Reshaping a minibinder against an AraC/XylS-type helix-turn-helix protein

We start with a minibinder of 93 residues that rests its first helix and several strands against the target, an HTH araC/xylS-type domain-containing protein. Nobody has measured binding here: every structure and effect comes from a predictive model.

The target sequence: MSRLFSGETGLSVRRWRRQMHVVVALPMLAGGKTVQAIADELGYDSAGAFVTMFRKTVGAPPKRFLAERSTRLRGPSLSAGNPSGTAR

The starting binder: QLLFVSLIFNFPYTEDEALDFIEEFERQKKRFARSSSDFRFSFKIYESDDGDYRIRLYVRGFELEVNLKKNSKGRYTIEVVLEKISPEEFRAQ

Backbone model:
Amino acid sequence: MSRLFSGETGLSVRRWRRQMHVVVALPMLAGGKTVQAIADELGYDSAGAFVTMFRKTVGAPPKRFLAERSTRLRGPSLSAGNPSGTAR
Amino acid sequence: QLLFVSLIFNFPYTEDEALDFIEEFERQKKRFARSSSDFRFSFKIYESDDGDYRIRLYVRGFELEVNLKKNSKGRYTIEVVLEKISPEEFRAQ
């Protein structure tokens, strides 16, 4: 019986989970929830851990990411999760 | 007045990975709804005949749309759009 999730994609599952957490966090951030509250709801050990995950996934910390995109006009699209990925 | 955020996750996913994403998102919805007493949620997932999936979520005057789009090679990319919507449109949800 297979116990492997998508073969050798343990890293794929973690990347995919991070992307989902970013997606769920966006309306909470835009709606004014604190980073600490969002981290708690998503099960992160700290606000810092959430911020690190968010920056790693989309390339900027949560508050800067939304501030840059709250300019009343559509901003440039940002391609997140580029697999040529520089780890930072 | 328009806040628009667009993200594209270009890593190609298998169909199983796309379905797992949807299932995990459903799980997170339950946790989110429990702890967000000040928010209203309207949440819908549907599958198209082309095998695409769309998730729509409405929270505090925003529409979140997550599109899992199947490419010609049978793999999925994820496109995420967050948009602020009018109070009238939000209440209609």
């Amino acid at each position: 019986m297979s116990r492997l999730f998508s073969g050798e994609t343990g890293l794929s599952v973690r990347r995919w989970r991070r992307q989902m957490h970013v997606v769920v966090a966006l309306p909470m951030l835009a709606g004014g929830k604190t980073v600490q509250a969002i981290a708690d709801e998503l099960g992160y050990d700290s606000a810092g851990a959430f911020v690190t995950m968010f920056r790693k996934t989309v390339g900027a910390p949560p508050k800067r990411f939304l501030a840059e995109r709250s300019t009343r006009l559509r901003g440039p699209s940002l391609s997140a999760g580029n697999p040529s990925g520089t780890a930072r | 007045q328009l806040l628009f955020v667009s993200l594209i996750f270009n890593f190609p996913y298998t169909e199983d990975e796309a379905l797992d994403f949807i299932e995990e998102f459903e799980r997170q919805k339950k946790r989110f709804a429990r702890s967000s007493s000040d928010f209203r949620f309207s949440f819908k997932i549907y599958e198209s005949d082309d095998g695409d999936y769309r998730i729509r979520l409405y929270v505090r005057g925003f529409e979140l749309e997550v599109n899992l789009k199947k490419n010609s090679k049978g793999r999925y990319t994820i496109e995420v759009v967050l948009e602020k919507i009018s109070p009238e449109e939000f209440r209609a949800q």

The binder's Phe21 and Phe25 lie along a target helix carrying Trp16, Met20 and Val23. Its Val59, Phe62 and Leu64 cover target Pro27 and Ala30, while its first strand reaches target Val58 and Phe65. Each step mutates the best design so far, which we call the template. Mutated positions are always the binder's.

1. Ile8Arg, Phe11Tyr and Arg75Lys together are predicted to be favorable for binding. Only position 11, in a loop, steadily touches the target, and either ring lies against target Arg15. Tyrosine's hydroxyl may suit that polar neighbor, and the binder's Tyr13 adds packing with target Gln19, but we cannot assign the credit. All three mutations enter the template.

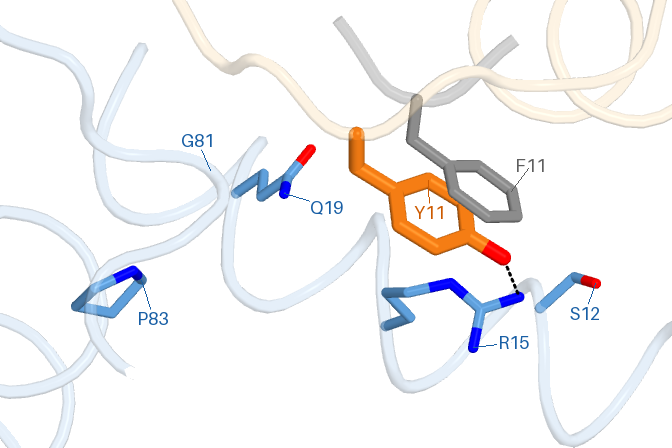
Phe11Tyr near target Arg15 and Gln19, with the old side chain in gray, the new one in orange and target residues in blue. Each close-up shows one of several predicted models, with close polar atoms joined by dashes; the text follows the consensus of the predictions, so the two can differ.

2. Leu2Asn with Lys29Met seems, in the model, to help binding. Loop position 2 gives up target Ala30, while Met29 in the first helix reaches target Pro27, where lysine had no steady partner. A flexible nonpolar chain plausibly suits the proline ring. The pose also shifts, bringing the binder's Phe21 onto target Val23, so the gain may be distributed. We keep both.

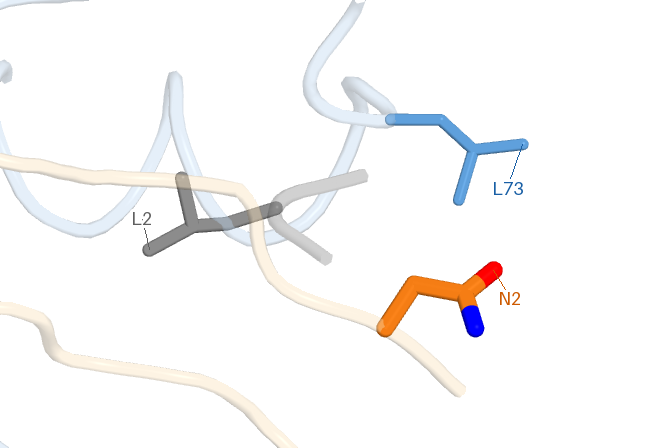
Leu2Asn near target Leu73, with the old binder laid onto the new pose.

3. Phe9His and Glu17Ser leave predicted binding about as it is. On the first strand, position 9 trades packing with target Gln19 and Val22 for a backbone hydrogen bond to target Arg15. Ser17 hydrogen-bonds to target Glu8, where glutamate faced a like charge. Lost packing may offset that relief. The template stays.

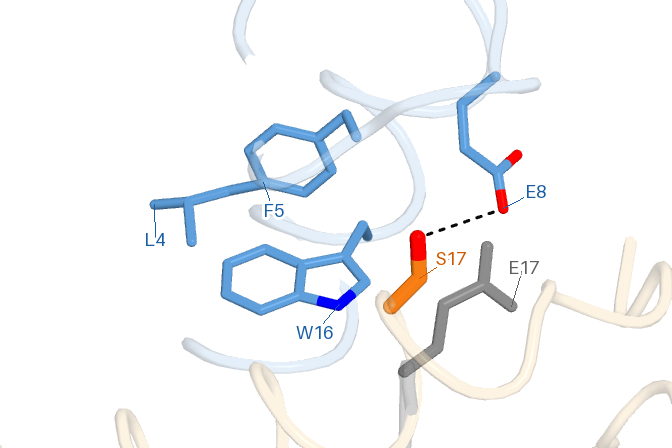
Glu17Ser among target Leu4, Phe5, Glu8 and Trp16.

4. For predicted binding, Phe4Ile with Asn10Thr is beneficial. Phenylalanine on the first strand only grazed target Arg69, Ser70 and Arg72. In a shifted pose, isoleucine settles against target Phe65, and the binder's Val5 gains target Leu26. Loop position 10 has no steady contact either way, so a better hydrophobic fit of the strand is the likelier explanation. Both are carried forward.

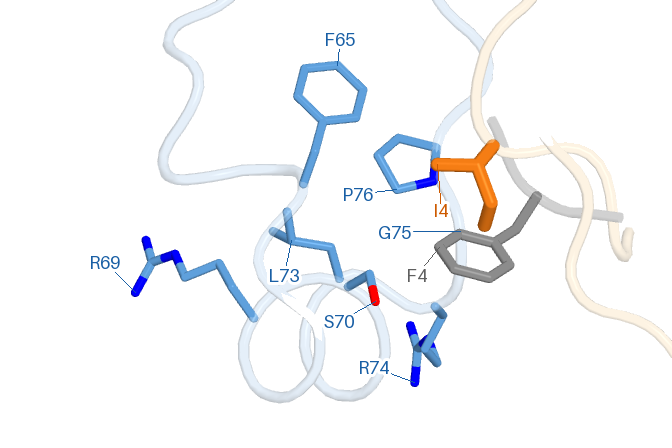
Phe4Ile near target Phe65, Arg69 and Ser70.

5. Thr14Ser with Glu17Gln is computed to preserve affinity. Loop position 14 makes no steady contact. Gln17 retains the backbone hydrogen bond to target Trp16, meets target Phe5 and hydrogen-bonds to target Glu8. Again, an uncharged partner for that glutamate brings no clear gain, and the template is unchanged.

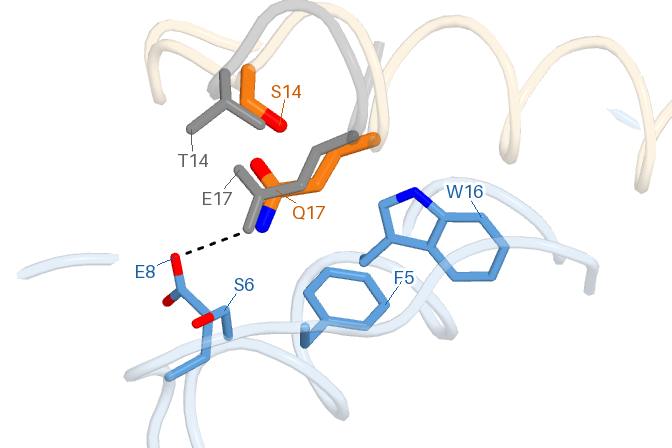
Glu17Gln and Thr14Ser, with target Phe5, Glu8 and Trp16.

6. Leu7Val and Tyr13Phe yield what is predicted to be a looser binder. The shorter Val7 hardly reaches target Val58, which leucine covered. Phe13 still lies against target Trp16 and Gln19 but lacks the hydroxyl that hydrogen-bonded to the glutamine. Either loss could matter, and we keep neither mutation.

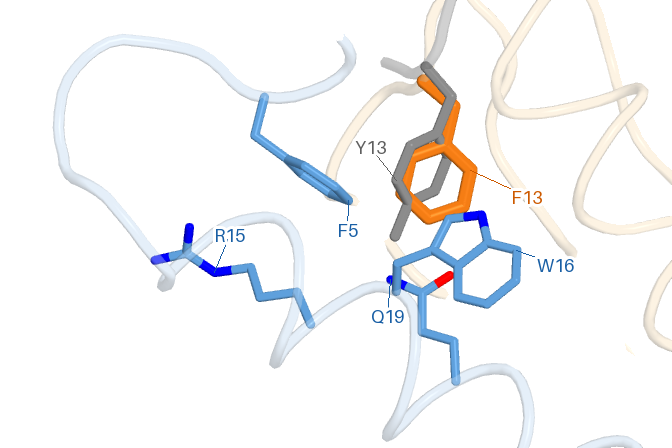
Tyr13Phe beside target Trp16 and Gln19.

7. Arg31Lys, Phe62Lys and Ile78Tyr are predicted to be strongly unfavorable for binding. Lys31 loses arginine's salt bridge and hydrogen bond with target Glu41. Lys62, on the fourth strand, still meets target Ala30 but brings a charge to a nonpolar contact, and Tyr78 only brushes target Trp16 and Gln19. The pose moves, and the binder's Ile4 leaves target Phe65. With several plausible causes, we set all three aside.

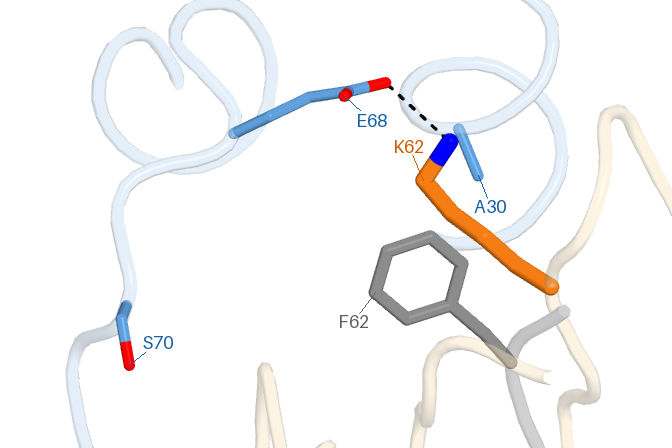
Phe62Lys near target Ala30, Glu68 and Ser70.

8. Ile4Leu with Ser36Trp looks neutral for modelled binding. Leu4 has only a marginal contact with target Phe65. Loop residue Trp36 spreads over target Met28, Lys33, Ala37 and Glu41, where serine just grazed the lysine. The effects may cancel, or the added surface may be worth little. The template stands.

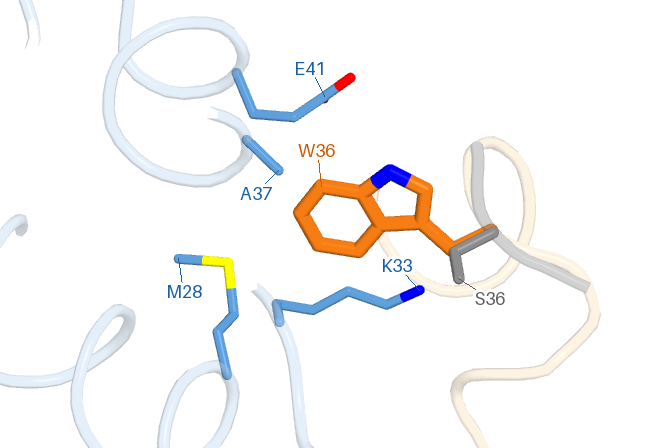
Ser36Trp against target Met28, Lys33, Ala37 and Glu41.

9. Leu3His and Val5Tyr weaken predicted binding. Position 3 has no steady partner before or after. Tyr5 keeps target Phe65 but loses target Leu26, and the binder's Ile4 slips off Phe65 as the pose shifts. The ring may be too bulky for a spot that valine fits. Neither is retained.

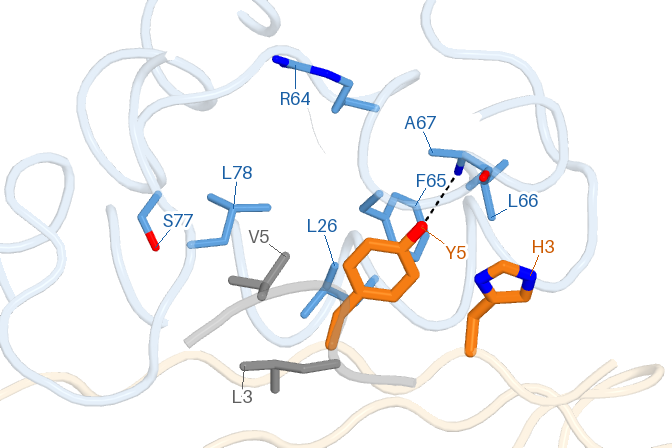
Val5Tyr and Leu3His, with target Leu26 and Phe65.

10. For predicted binding, the combination of Thr10Met, Phe21Val and Val59Met is severely detrimental. In the first helix, Phe21 spanned target Trp16, Gln19, Met20 and Val23, whereas valine reaches only the tryptophan. Met59 maintains the contact with target Pro27, and Met10 picks up Thr86 and Ala87 in the target's tail as the pose changes. Hollowing out the central hydrophobic patch is the likeliest cause. The template stays.

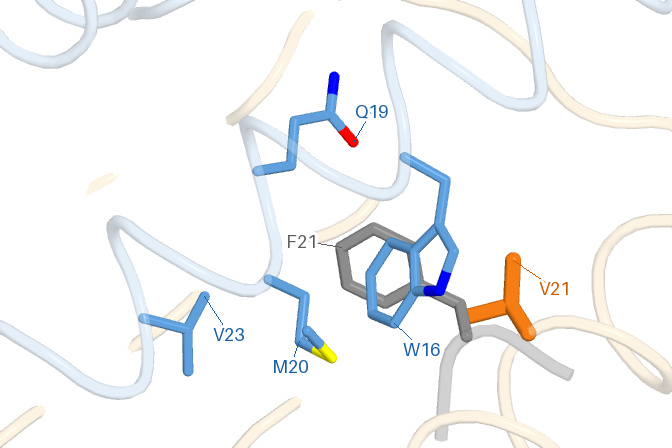
Phe21Val facing target Trp16, Gln19, Met20 and Val23.

11. Gln28Lys, Phe32Ile and Ile78Leu are computed to enhance affinity. In the first helix, Lys28 adds target Met20 to the existing contact with Val24, presumably through its long hydrocarbon stem. Ile32 keeps target Met28 and Glu41 but releases Lys33. On the fifth strand, Leu78 rests against target Gln19, which isoleucine scarcely reached. Better fit may outweigh the losses, which include the contact of binder Met29 with target Pro27 and the hydrogen bond of binder Arg31 to target Glu41. All three join the template.

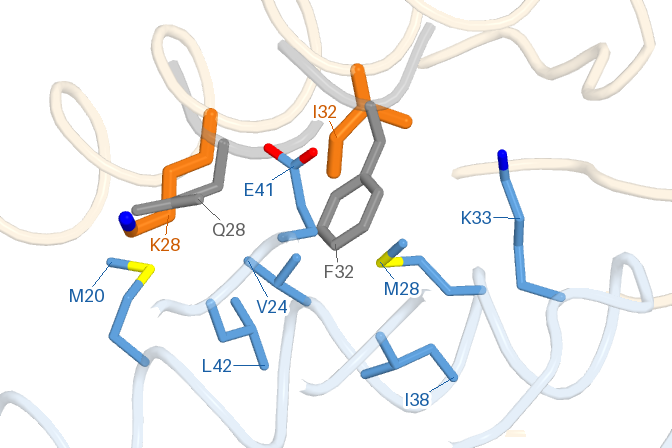
Phe32Ile and Gln28Lys along target Met20, Val24, Met28 and Glu41.

12. Gln1Asp, Ile4Tyr and Ser36Asp give a looser binder in the prediction. Asp1 has no steady partner, and Asp36 turns a hydrogen bond with target Lys33 into a salt bridge. Tyr4 abandons target Phe65 for a backbone hydrogen bond with target Arg69, and the binder's Phe9 loses target Thr57. The larger ring appears to reposition the first strand. We discard the set.

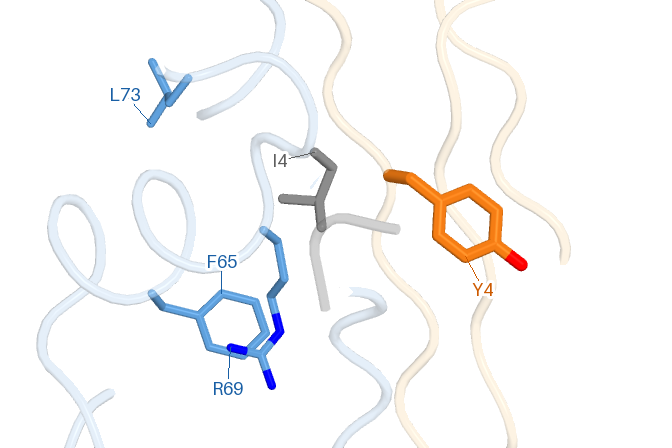
Ile4Tyr near target Phe65, Arg69 and Leu73.

13. Val5Leu, Arg31Lys and Phe39Asn are expected to be unfavorable for binding. Leu5 keeps valine's partners, and position 31 is now marginal at target Glu41 with either residue. The visible loss is in a loop: Phe39 covered target Pro27, Met28, Gly31 and Lys33, but the small, polar asparagine retains only the lysine. That probably explains the decline, and the template is unchanged.

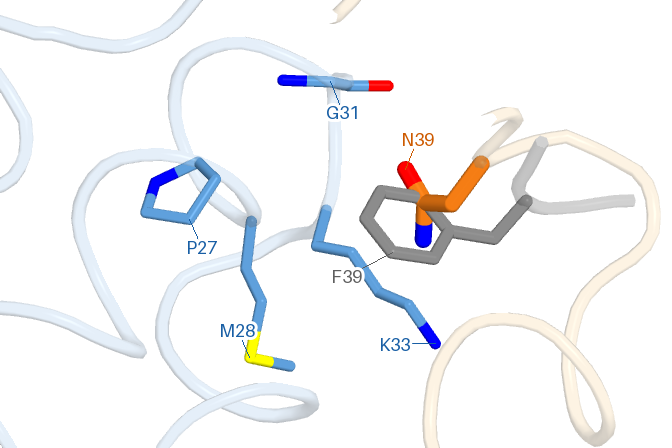
Phe39Asn beside target Pro27, Met28, Gly31 and Lys33.

14. Gln1Asp, Asp16Glu and Ser36Asp seem to hurt predicted binding badly. Asp1 grazes target Leu73, Glu16 loses a faint contact with target Arg3, and Asp36 again forms a salt bridge with target Lys33. These local changes hardly explain so large a drop. The pose shifts, though, separating binder Ile4 from target Phe65 and binder Phe9 from target Thr57. Nothing is kept.

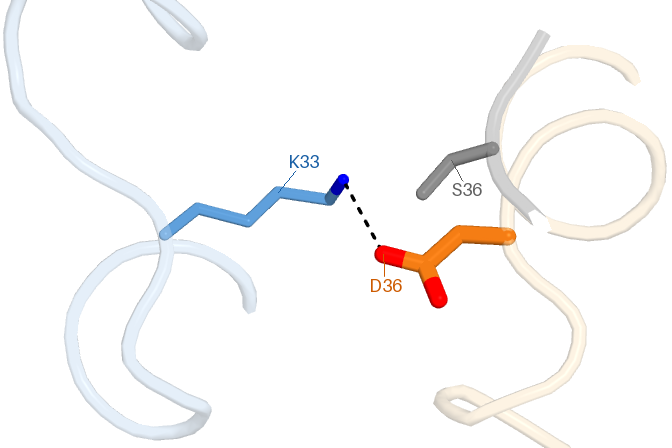
Ser36Asp next to target Lys33.

15. Thr14Ser, Asp16Glu and Phe62Asn greatly weaken modelled binding. Ser14 loses a slight touch on target Glu8, Glu16 meets target Leu4, and Asn62 remains against target Ala30. The binder shifts, again losing its contacts from Ile4 and Phe9 to target Phe65 and Thr57. Since Thr14Ser appeared in a neutral pair earlier, we might suspect the lost ring at position 62. The template stays.

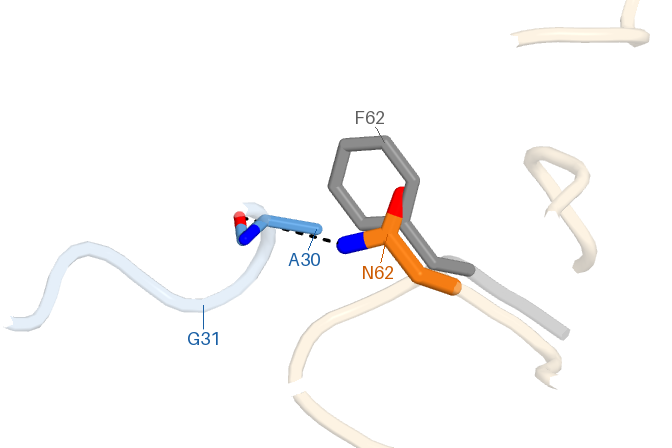
Phe62Asn near target Ala30 and Gly31, with the old binder laid onto the new pose.

16. For binding as computed, Ile4Tyr with Leu57Glu and Phe62Leu is detrimental. Tyr4 again exchanges target Phe65 for the backbone of Arg69. On the third strand, Glu57 loses leucine's contact with target Pro27, a poor partner for a carboxylate. Leu62 still meets target Ala30, so nonpolar character there does not rescue this combination. We pass over all three.

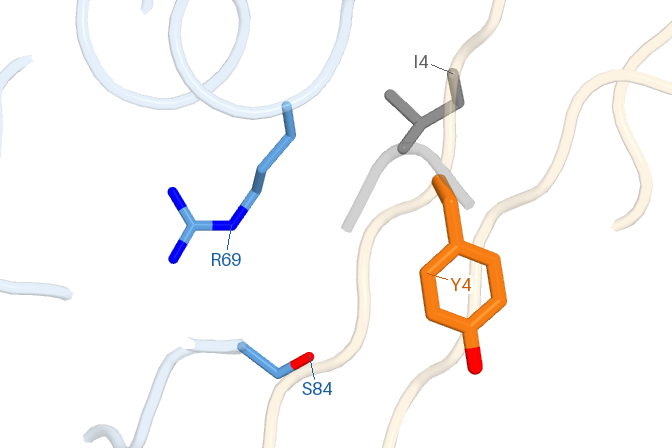
Ile4Tyr near target Arg69 and Ser84, with the old binder laid onto the new pose.

17. Ile4Tyr with Phe62Asn is predicted to lower affinity. Tyr4 makes the same move from target Phe65 to Arg69, Asn62 stays by target Ala30, and the binder's Phe9 and Leu78 lose target Thr57 and Gln19, respectively. Both mutations have appeared in other declines, so we cannot separate them. The template holds.

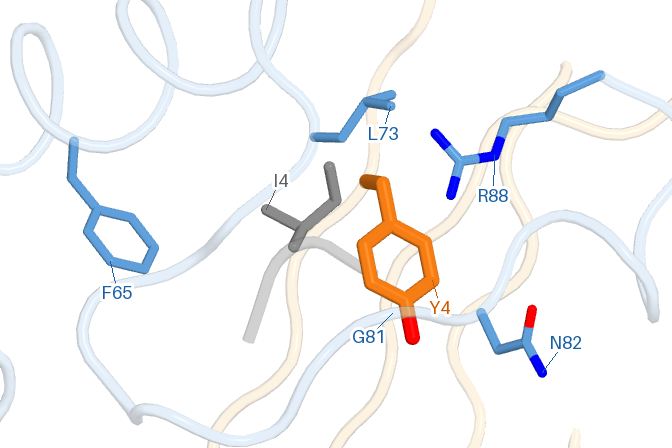
Ile4Tyr near target Phe65 and Leu73.

18. Asp16Glu and Phe39Met yield a binder predicted to be about equivalent to the template. Glu16 has no steady contact. Met39 loses target Pro27 but still covers Met28, Gly31 and Lys33, while the binder's Met29 regains the proline and its Asp38 forms a salt bridge with target Lys33. Methionine apparently supplies nonpolar bulk that asparagine could not. The template is unchanged.

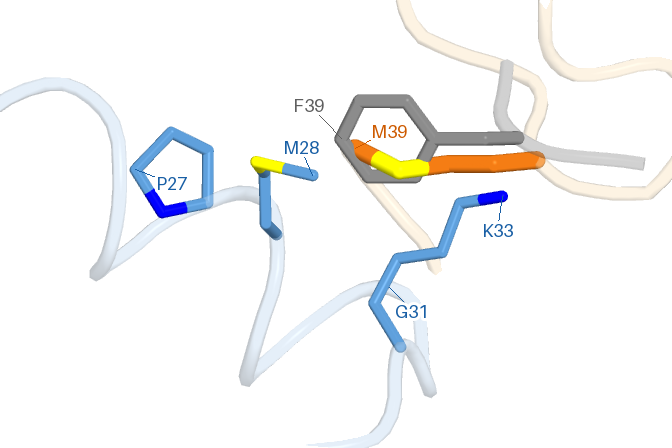
Phe39Met beside target Pro27, Met28, Gly31 and Lys33.

The best design is therefore the template from step 11, carrying the mutations of steps 1, 2, 4 and 11. Its interface is modelled confidently, and its predicted binding is far better than that of the start.

The final binder: QNLIVSLRFTYPYTEDEALDFIEEFERKMKRIARSSSDFRFSFKIYESDDGDYRIRLYVRGFELEVNLKKNSKGKYTLEVVLEKISPEEFRAQ

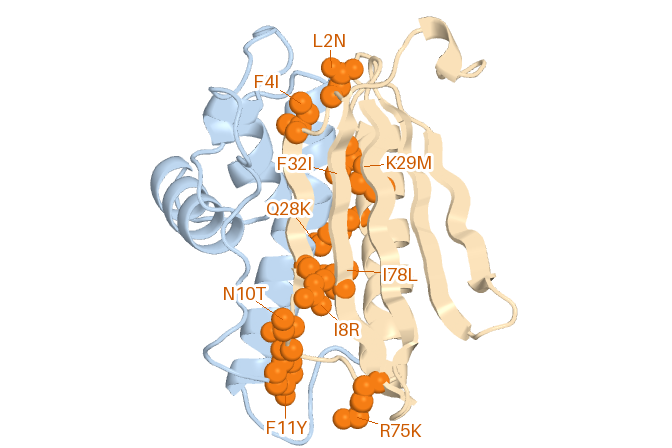
The final complex, with the target in pale blue, the binder in pale orange and side chains that differ from the start as orange spheres.

So what does this target want? The predictions favor broad hydrophobic coverage of its helix from Trp16 to Ala30, with the binder's Phe21 and Phe25 at the center and Lys28 and Leu78 alongside. Around target Pro27 and Ala30, they favor a large nonpolar residue at binder position 39, either phenylalanine or methionine, with Leu57 and Phe62 retained. On the first strand they favor aliphatic side chains: Ile4 and Val5 against target Phe65, and Leu7 against target Val58. Tyr13 offers both a ring for target Trp16 and a hydroxyl for target Gln19.

The predictions argue against tyrosine at binder positions 4 or 5, a small residue at 21, and polar replacements at 39, 57 or 62. Extra polar contacts with target Glu8 or Lys33 bring no evident advantage. Because mutations always came in groups, each preference is an inference, but the recurring pattern favors well-fitted nonpolar packing that keeps the first strand in place.